# Side-chain swaps in a nanobody against a Bacteroides polyvalent protein-associated domain

The target was a large polyvalent protein-associated domain-containing protein from Bacteroides, and the sequence used may represent just one domain of it.

Target sequence: MKKEQIDWQAYRKELLSSLSNERLWSLGCPSGENFHLENIADLEDEIAAIDRGDFDMILEKHEEFPELFDDCLLSDSDFPTTISNNPGEN

The binder was a nanobody (VHH) of 117 residues, numbered sequentially along the chain rather than by an antibody scheme.

Starting design: QVQLQESGGGLVQPGGSLRLSCAASGFTASKYKSRWYRQAPGEEREFVAFISSGGSNTNYADSVKGRFTISRDNGKNTLYLQMNSLKPEDTAVYFCVAQYYSRKESWGQGTQVTVSS

Backbone model:
């Protein structure tokens, strides 16, 4: 998976959604069951990496599971293009 | 795809022991956190035990502390639950769970444990 193929803001949004759920679930857990705290830390680490531009850390971490990014792939419509109906655009 | 298969369940007398195994395929074990859950008839699934991907961090439900031990053999991609001093209330279907990071859980089909005289 190449980092240029990934919509990192869409991925960040998914991480934030997961983080919100893990935080909620952590509040309802007895201390002996609170594995959600490890999940929270993992999610926070990736969000921080996106915010500092360290996308290679995330790709190396998930190198054996690239399908994590399947819903966050950029397409041709995500890039500026010259449309034939609009010739002469810069 | 991650696939999980539990084994080692059965009928045992109170005070007895069983060791459950969960064979995993389709993943590098060092990247997965793992858990055991159980479900008695007519009840919700309940957390039993957790082990970190490296094996150094474990947690247990209060009802099983001191009696159950979770472990893993990353070389064999196998998760274990050693159950000692079994009680009738431990009767349930036991499920292993592997979680890659915080996002994708895979569940086994379950193995029945019955503790009865």
């Amino acid at each position: 998976m190449k980092k240029e193929q990934i919509d990192w803001q869409a991925y960040r949004k998914e991480l934030l959604s997961s983080l919100s759920n893990e935080r909620l679930w952590s509040l309802g857990c007895p201390s002996g069951e609170n594995f959600h705290l490890e999940n929270i830390a993992d999610l926070e680490d990736e969000i921080a990496a996106i915010d500092r531009g360290d996308f290679d850390m995330i790709l190396e971490k998930h190198e054996e599971f690239p399908e994590l990014f399947d819903d966050c792939l950029l397409s041709d419509s995500d890039f500026p293009t010259t449309i034939s109906n609009n010739p002469g655009e810069n | 795809q991650v696939q999980l298969q539990e084994s080692g369940g059965g009928l045992v007398q109170p005070g007895g022991s069983l060791r459950l195994s969960c064979a995993a395929s389709g993943f590098t074990a060092s990247k997965y956190k793992s858990r055991w859950y159980r479900q008695a008839p007519g009840e919700e699934r309940e957390f039993v035990a957790f082990i970190s991907s490296g094996g150094s961090n474990t947690n247990y439900a209060d009802s099983v502390k001191g009696r159950f031990t979770i472990s893993r053999d990353n070389g064999k991609n196998t998760l274990y639950l050693q159950m000692n001093s079994l009680k009738p209330e431990d009767t349930a279907v036991y499920f292993c769970v592997a979680q890659y990071y915080s996002r994708k859980e895979s569940w086994g089909q379950g193995t029945q444990v019955t503790v009865s005289s």

The site on the target spanned helices and loops. It was rich in acidic residues, including Glu14, Glu38 and Asp42 in helices and Glu33, Glu63 and Glu64 in loops. Among them lay hydrophobic side chains such as Phe35, Phe65 and Leu68.

All structures and outcomes here were computed, and none has been checked by experiment. The starting design could not be placed on the target with confidence, so it had no dependable contacts.

## R35Q

Swapping the binder's Arg35 in CDR1 for glutamine gave a predicted loss against the starting design. The swap removed a positive charge, which might matter near an acidic target, but neither version docked reliably enough to support that reading.

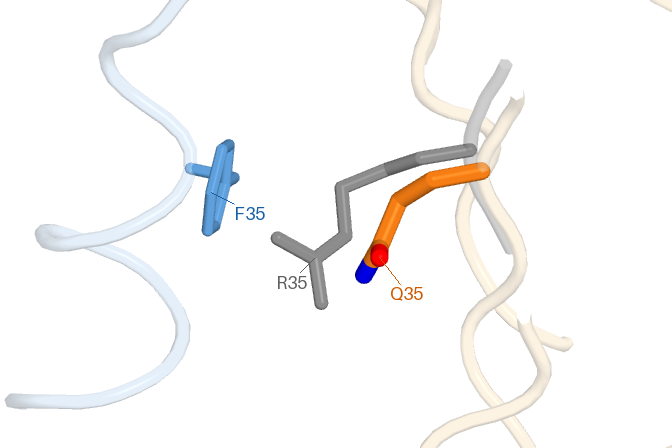
R35Q is shown near the target's Phe35, with the old side chain gray, the new one orange and target residues blue. Only one of the repeated predictions is pictured each time, with dashes for its possible hydrogen bonds; some don't hold up in repeat predictions, and the text doesn't count them.

## R35F and Y101R

This mutant paired R35F in CDR1 with Y101R in CDR3, and it scored below the starting design. In effect, an aromatic ring and a positive charge traded loops. The binding mode stayed uncertain, and neither swap could be singled out.

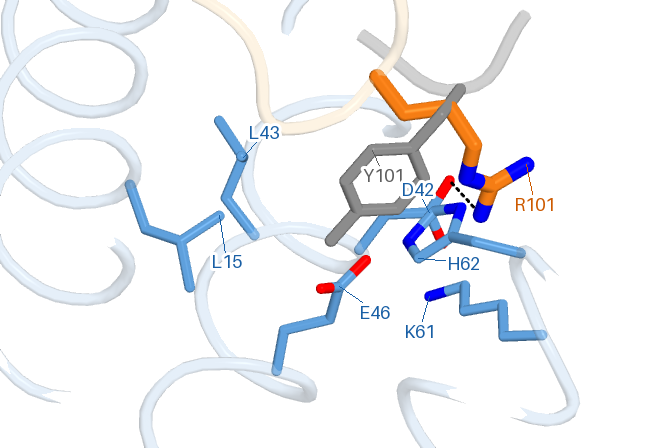
Y101R is shown with the target's Leu15, Asp42, Leu43, Glu46, Lys61 and His62.

## R103W

Tryptophan in place of the binder's Arg103 in CDR3 was predicted to diminish binding. It offered a broad hydrophobic surface at the cost of a charge, but there were no trustworthy contacts to explain the result.

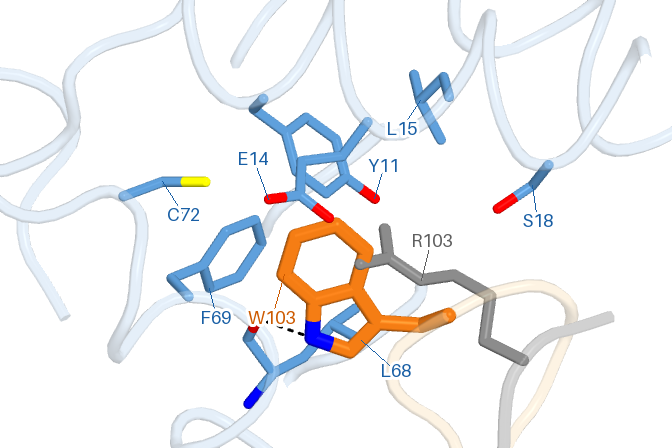
R103W is shown with target residues including Glu14, Ser18, Leu68 and Phe69.

## Y101L

Y101L also scored below the starting design. Leucine kept this CDR3 position hydrophobic while dropping the ring and hydroxyl, and the nanobody still had no settled position on the target.

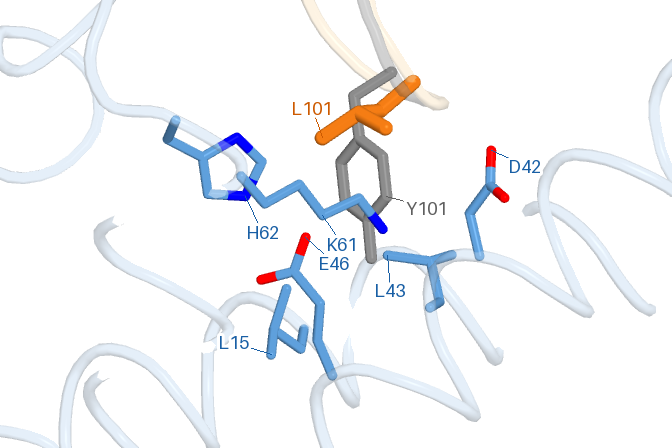
Y101L is shown with the target's Leu15, Asp42, Leu43, Glu46, Lys61 and His62.

## Y101W and R103Q

Together, Y101W and R103Q produced a predicted loss. One enlarged a CDR3 ring and the other neutralized a nearby charge. With docking still ambiguous, their effects could not be separated.

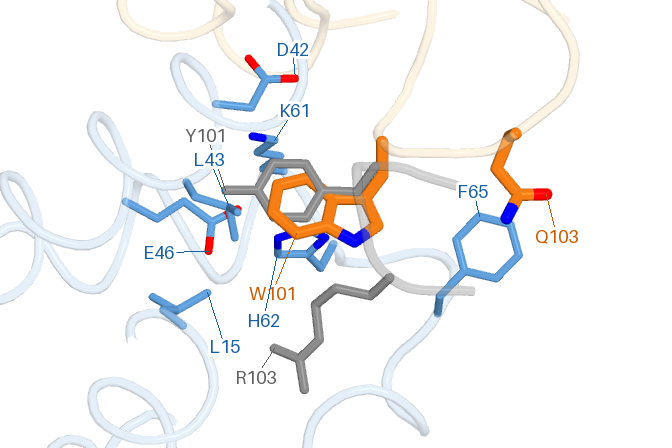
Y101W and R103Q are shown with target residues including Asp42, Glu46, His62 and Phe65.

## Y100L

Replacing the binder's Tyr100 in CDR3 with leucine was predicted to diminish binding relative to the starting design. Neither the aromatic nor the smaller aliphatic side chain had a reliably modelled partner, so the cause remained open.

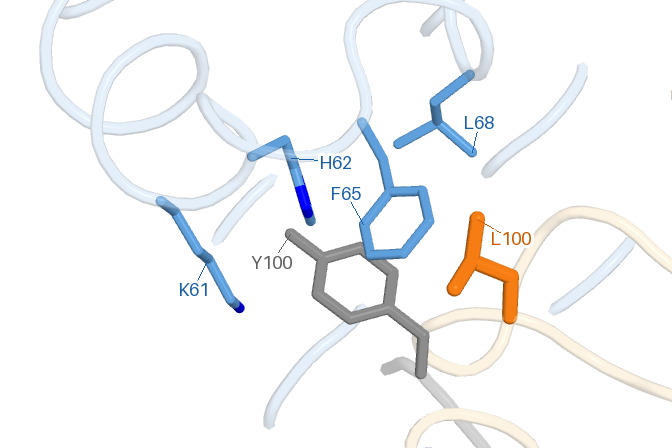
Y100L is shown with the target's Lys61, His62, Phe65 and Leu68.

## Y101R and R103L

The mutant carrying Y101R and R103L scored below the starting design. It moved an arginine earlier in CDR3 and left a hydrophobic residue in its old place. Net charge was unchanged, and no clear binding mode emerged.

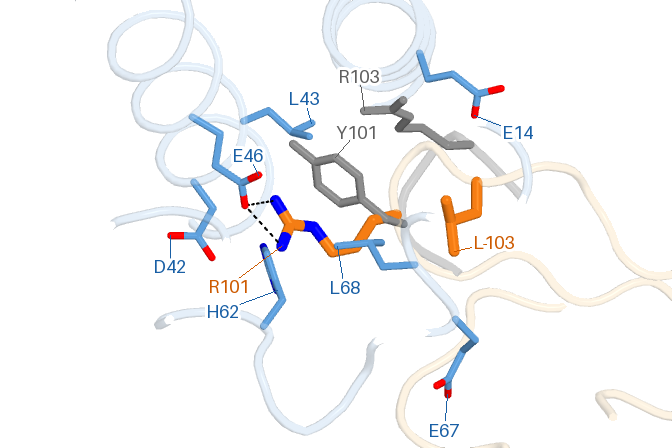
Y101R and R103L are shown with target residues including Glu14, Asp42, Glu46 and Leu68, with the old binder laid onto the new pose.

## N59E and Y100Q

N59E in CDR2 combined with Y100Q in CDR3 brought a predicted loss. Adding an acid against an acidic target and removing a hydrophobic ring were both plausible costs, but the placement was too uncertain to confirm either.

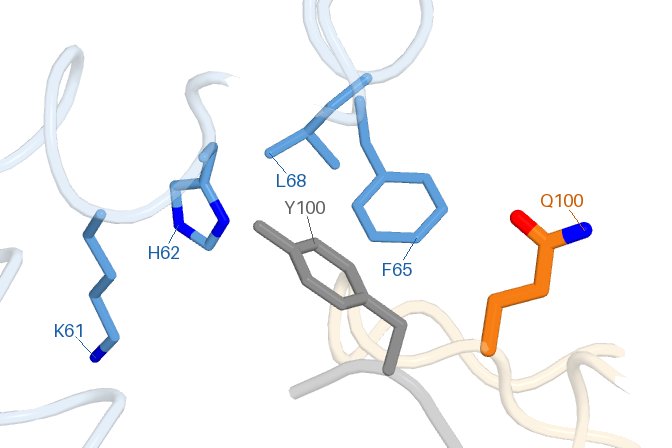
Y100Q is shown with the target's Lys61, His62, Phe65 and Leu68.

## Y101R

On its own, Y101R scored below the starting design and left the docking unresolved. Extra positive charge was evidently not enough at this position, even on a target with so many carboxylates.

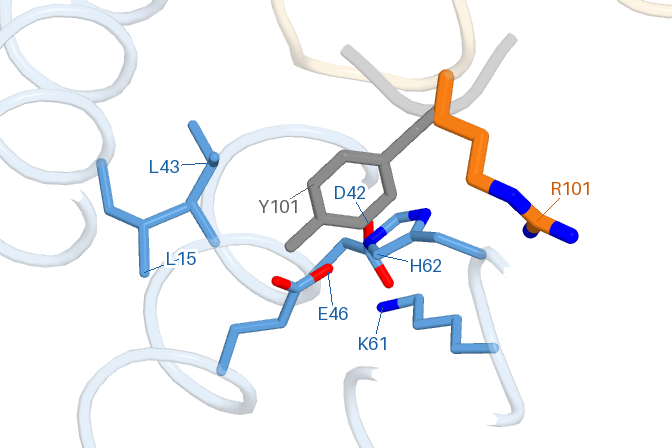
Y101R is shown with the target's Leu15, Asp42, Leu43, Glu46, Lys61 and His62.

## Q99E

Changing the binder's Gln99 in CDR3 to glutamate was predicted to diminish binding. The swap kept the shape and added a negative charge. Repulsion from the target was a possible cause, though no dependable contacts showed it.

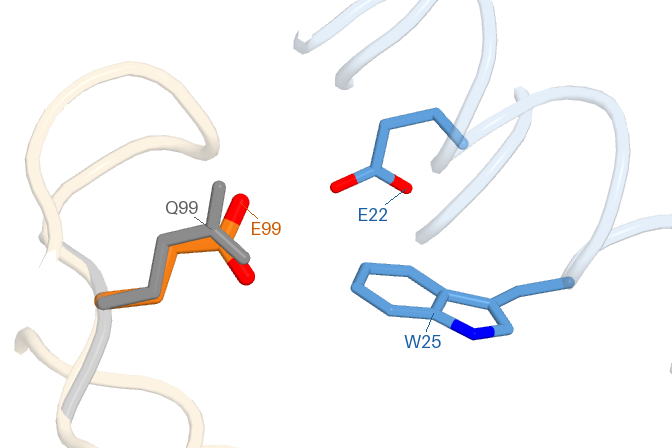
Q99E is shown with the target's Glu22 and Trp25, with the old binder laid onto the new pose.

## Y101R and K104W

Pairing Y101R with K104W in CDR3 gave a predicted loss, again without a credible binding mode. Y101R had already scored lower alone, and adding tryptophan did not rescue it. The starting design remained the best design so far.

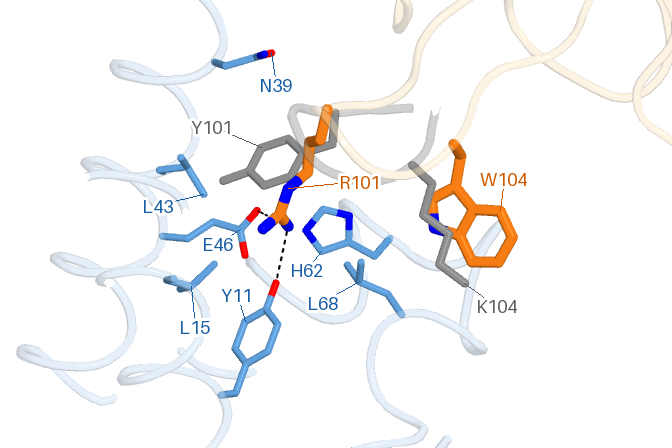
Y101R and K104W are shown with target residues including Tyr11, Asn39, Glu46, His62 and Leu68.

## N57L and Y100F

N57L in CDR2 and Y100F in CDR3 together yielded a predicted gain over the starting design. The nanobody now settled into a defined position, with its Leu57 lying against the target's Glu38 and its Phe100 against the target's Phe65.

Both swaps made the binder less polar. Leucine can cover the hydrocarbon part of a glutamate side chain, and phenylalanine suits another nonpolar ring. Neither swap was tested alone, so the credit belonged to the pair. Both were carried forward in the new best design so far.

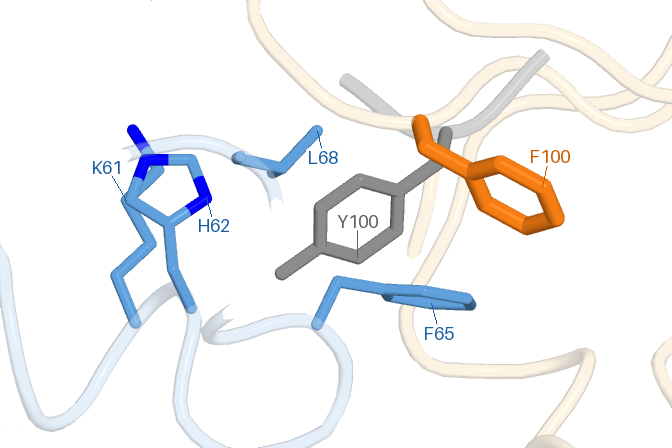
Y100F is shown with the target's Lys61, His62, Phe65 and Leu68.

## F100L

F100L, made on that double mutant, caused a large predicted loss. The binder's Phe100 had rested on the target's Phe65, and with leucine the whole complex became uncertain again. This suggested that the interface at this stage depended heavily on the ring, which was kept.

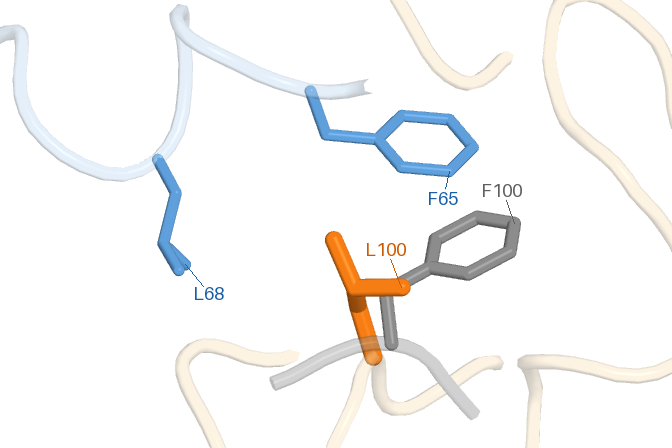
F100L is shown with the target's Phe65 and Leu68.

## N59R and S102N

The combination of N59R in CDR2 and S102N in CDR3 scored far below the best design so far. Beforehand, the binder's Asn59 had only grazed the target's Asn34, and its Ser102 had no consistent partner. The mutant could no longer be placed reliably. Those sparse contacts did not explain so large a drop, and both swaps were dropped.

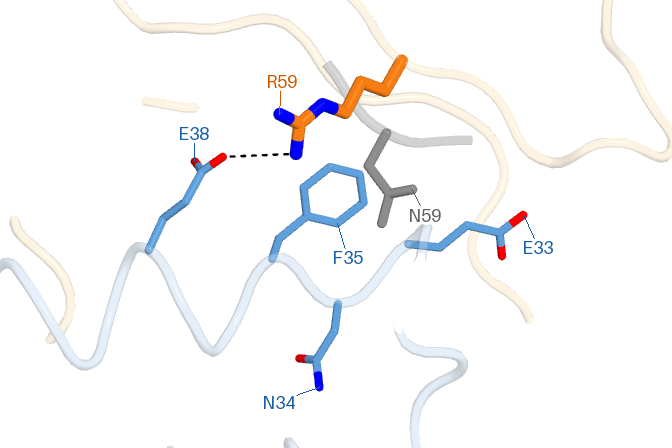
N59R is shown with the target's Glu33, Asn34, Phe35 and Glu38.

## Y101H

Y101H left predicted binding essentially unchanged. The binder's Tyr101 had nestled against the target's His62 and Leu68. Histidine kept the Leu68 contact, gave up His62 and formed a hydrogen bond to the target's Tyr11, while the binder's Ser102 gained one to the target's Ser18.

The new polar contacts may have roughly offset the lost packing. The best design so far kept its tyrosine.

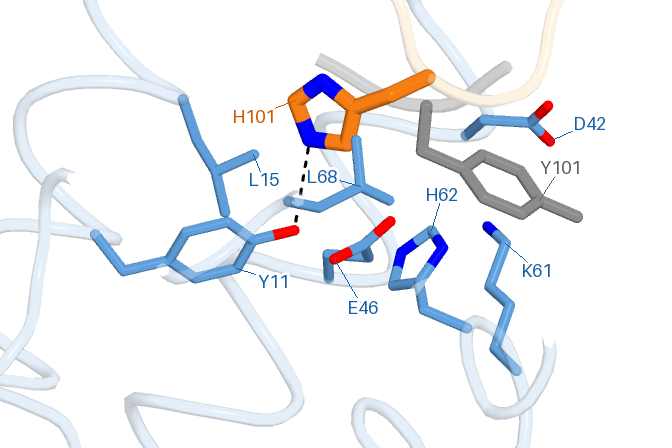
Y101H is shown with target residues including Tyr11, His62 and Leu68.

## N59R

By itself, N59R was predicted to boost binding greatly. Where Asn59 had just brushed the target's Asn34, Arg59 formed a salt bridge with Glu38, hydrogen-bonded to the backbone of Ser31 and Asn34, and lay along Glu33, Asn34 and Phe35. Arginine probably suited this spot because its long stem can pack while its charged tip donates hydrogen bonds in several directions.

Elsewhere, the binder's Tyr32 came to rest on the target's Glu64. The binder's Asp62 gained a backbone hydrogen bond to the target's Glu33, although this brought like charges close together.

The mutant became the best design so far. It differed from the N59R and S102N mutant only at position 102, which implicated asparagine there in the earlier loss.

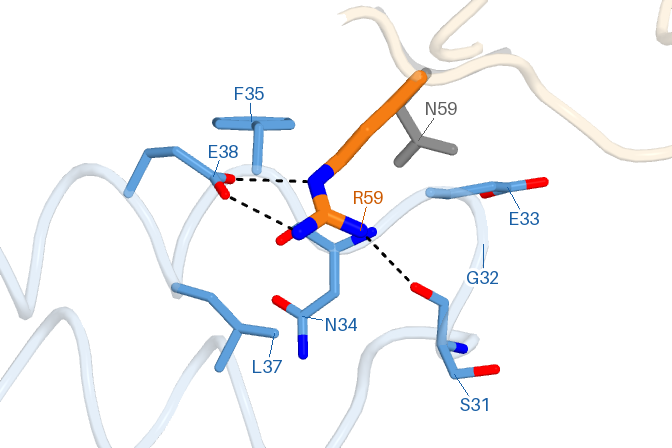
N59R is shown with the target's Ser31, Gly32, Glu33, Asn34, Phe35, Leu37 and Glu38.

## F100L with Arg59 present

Repeated on the design carrying Arg59, F100L gave a predicted gain and was carried forward. Leucine sat against the target's Phe65, as phenylalanine had. The binder's Tyr32 lost its packing against the target's Glu64, and its Gln99 lost a hydrogen bond to the target's Asn39, so the contacts did not account for the improvement.

Leucine at this position had scored lower in both designs lacking Arg59. One inference was that, once arginine anchored CDR2, the complex no longer needed the ring and could benefit from a smaller side chain.

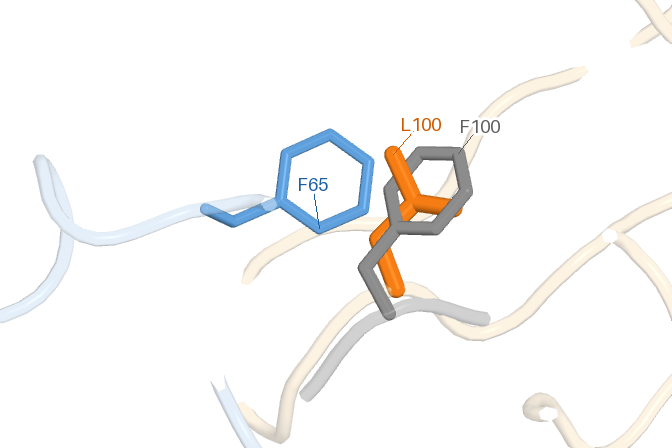
F100L is shown with the target's Phe65.

## L57Y

L57Y in CDR2 scored below the best design so far. The binder's Leu57 had fitted against the target's Glu38, whereas tyrosine made only marginal contact with it. The longer, rigid ring probably fitted less well beside the glutamate that also paired with Arg59. Leucine was retained.

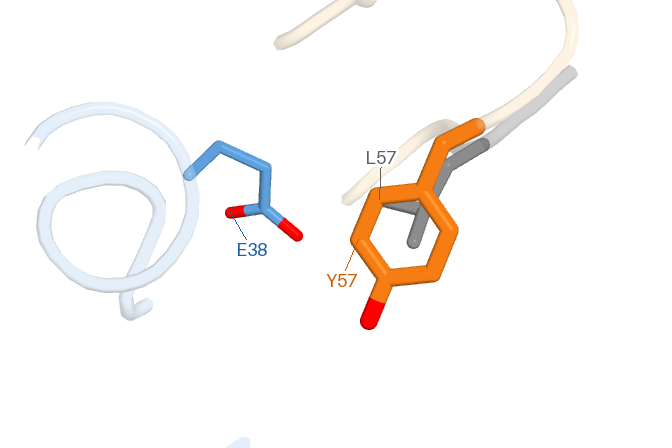
L57Y is shown with the target's Glu38.

## The resulting design

The best design overall carried N57L, N59R and Y100L, the last reached by way of phenylalanine. It scored far above the starting design, and its interface was predicted with confidence.

Final design: QVQLQESGGGLVQPGGSLRLSCAASGFTASKYKSRWYRQAPGEEREFVAFISSGGSLTRYADSVKGRFTISRDNGKNTLYLQMNSLKPEDTAVYFCVAQLYSRKESWGQGTQVTVSS

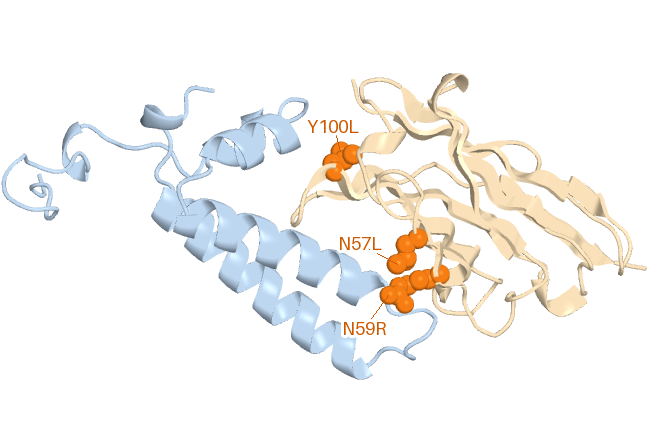
The whole final complex is shown with the target pale blue, the binder pale orange and the side chains that differ from the start as orange spheres.

## What this target wants from a binder

The predictions favored gripping two hydrophobic patches and pairing the surrounding acids. Around the target's Phe35 and Glu38, the clearest preference was for arginine at binder position 59, reaching both the carboxylate and the neighboring loop backbone. Leucine was preferred to tyrosine at 57. The binder's Arg35, Phe47 and Phe50 added packing on Phe35.

At the other patch, the target's Phe65 was covered by the binder's Val2, Phe27, Tyr32, Leu100 and Tyr101, with Tyr101 also reaching Leu68. Position 100 favored a nonpolar side chain: phenylalanine without Arg59, and leucine with it. Position 101 accepted tyrosine or histidine.

Polar contacts completed the modelled interface. The binder's Lys31, Lys33 and Arg103 formed salt bridges with the target's Glu63, Asp42 and Glu14, respectively. The binder's Thr28 and Tyr32 hydrogen-bonded to Glu64, and its Ser102 to Ser18. Most of these positions were never varied alone, so their individual worth remained uncertain.

The predictions argued against tyrosine at 57 and asparagine at 102. With less certainty, since those mutants never docked reliably, they also disfavored adding acids, replacing Arg35 or Arg103, and putting arginine at 101. Positive charge paid off where it had specific partners, and a swap that lost in a loosely held design could be worth retesting once the interface was anchored.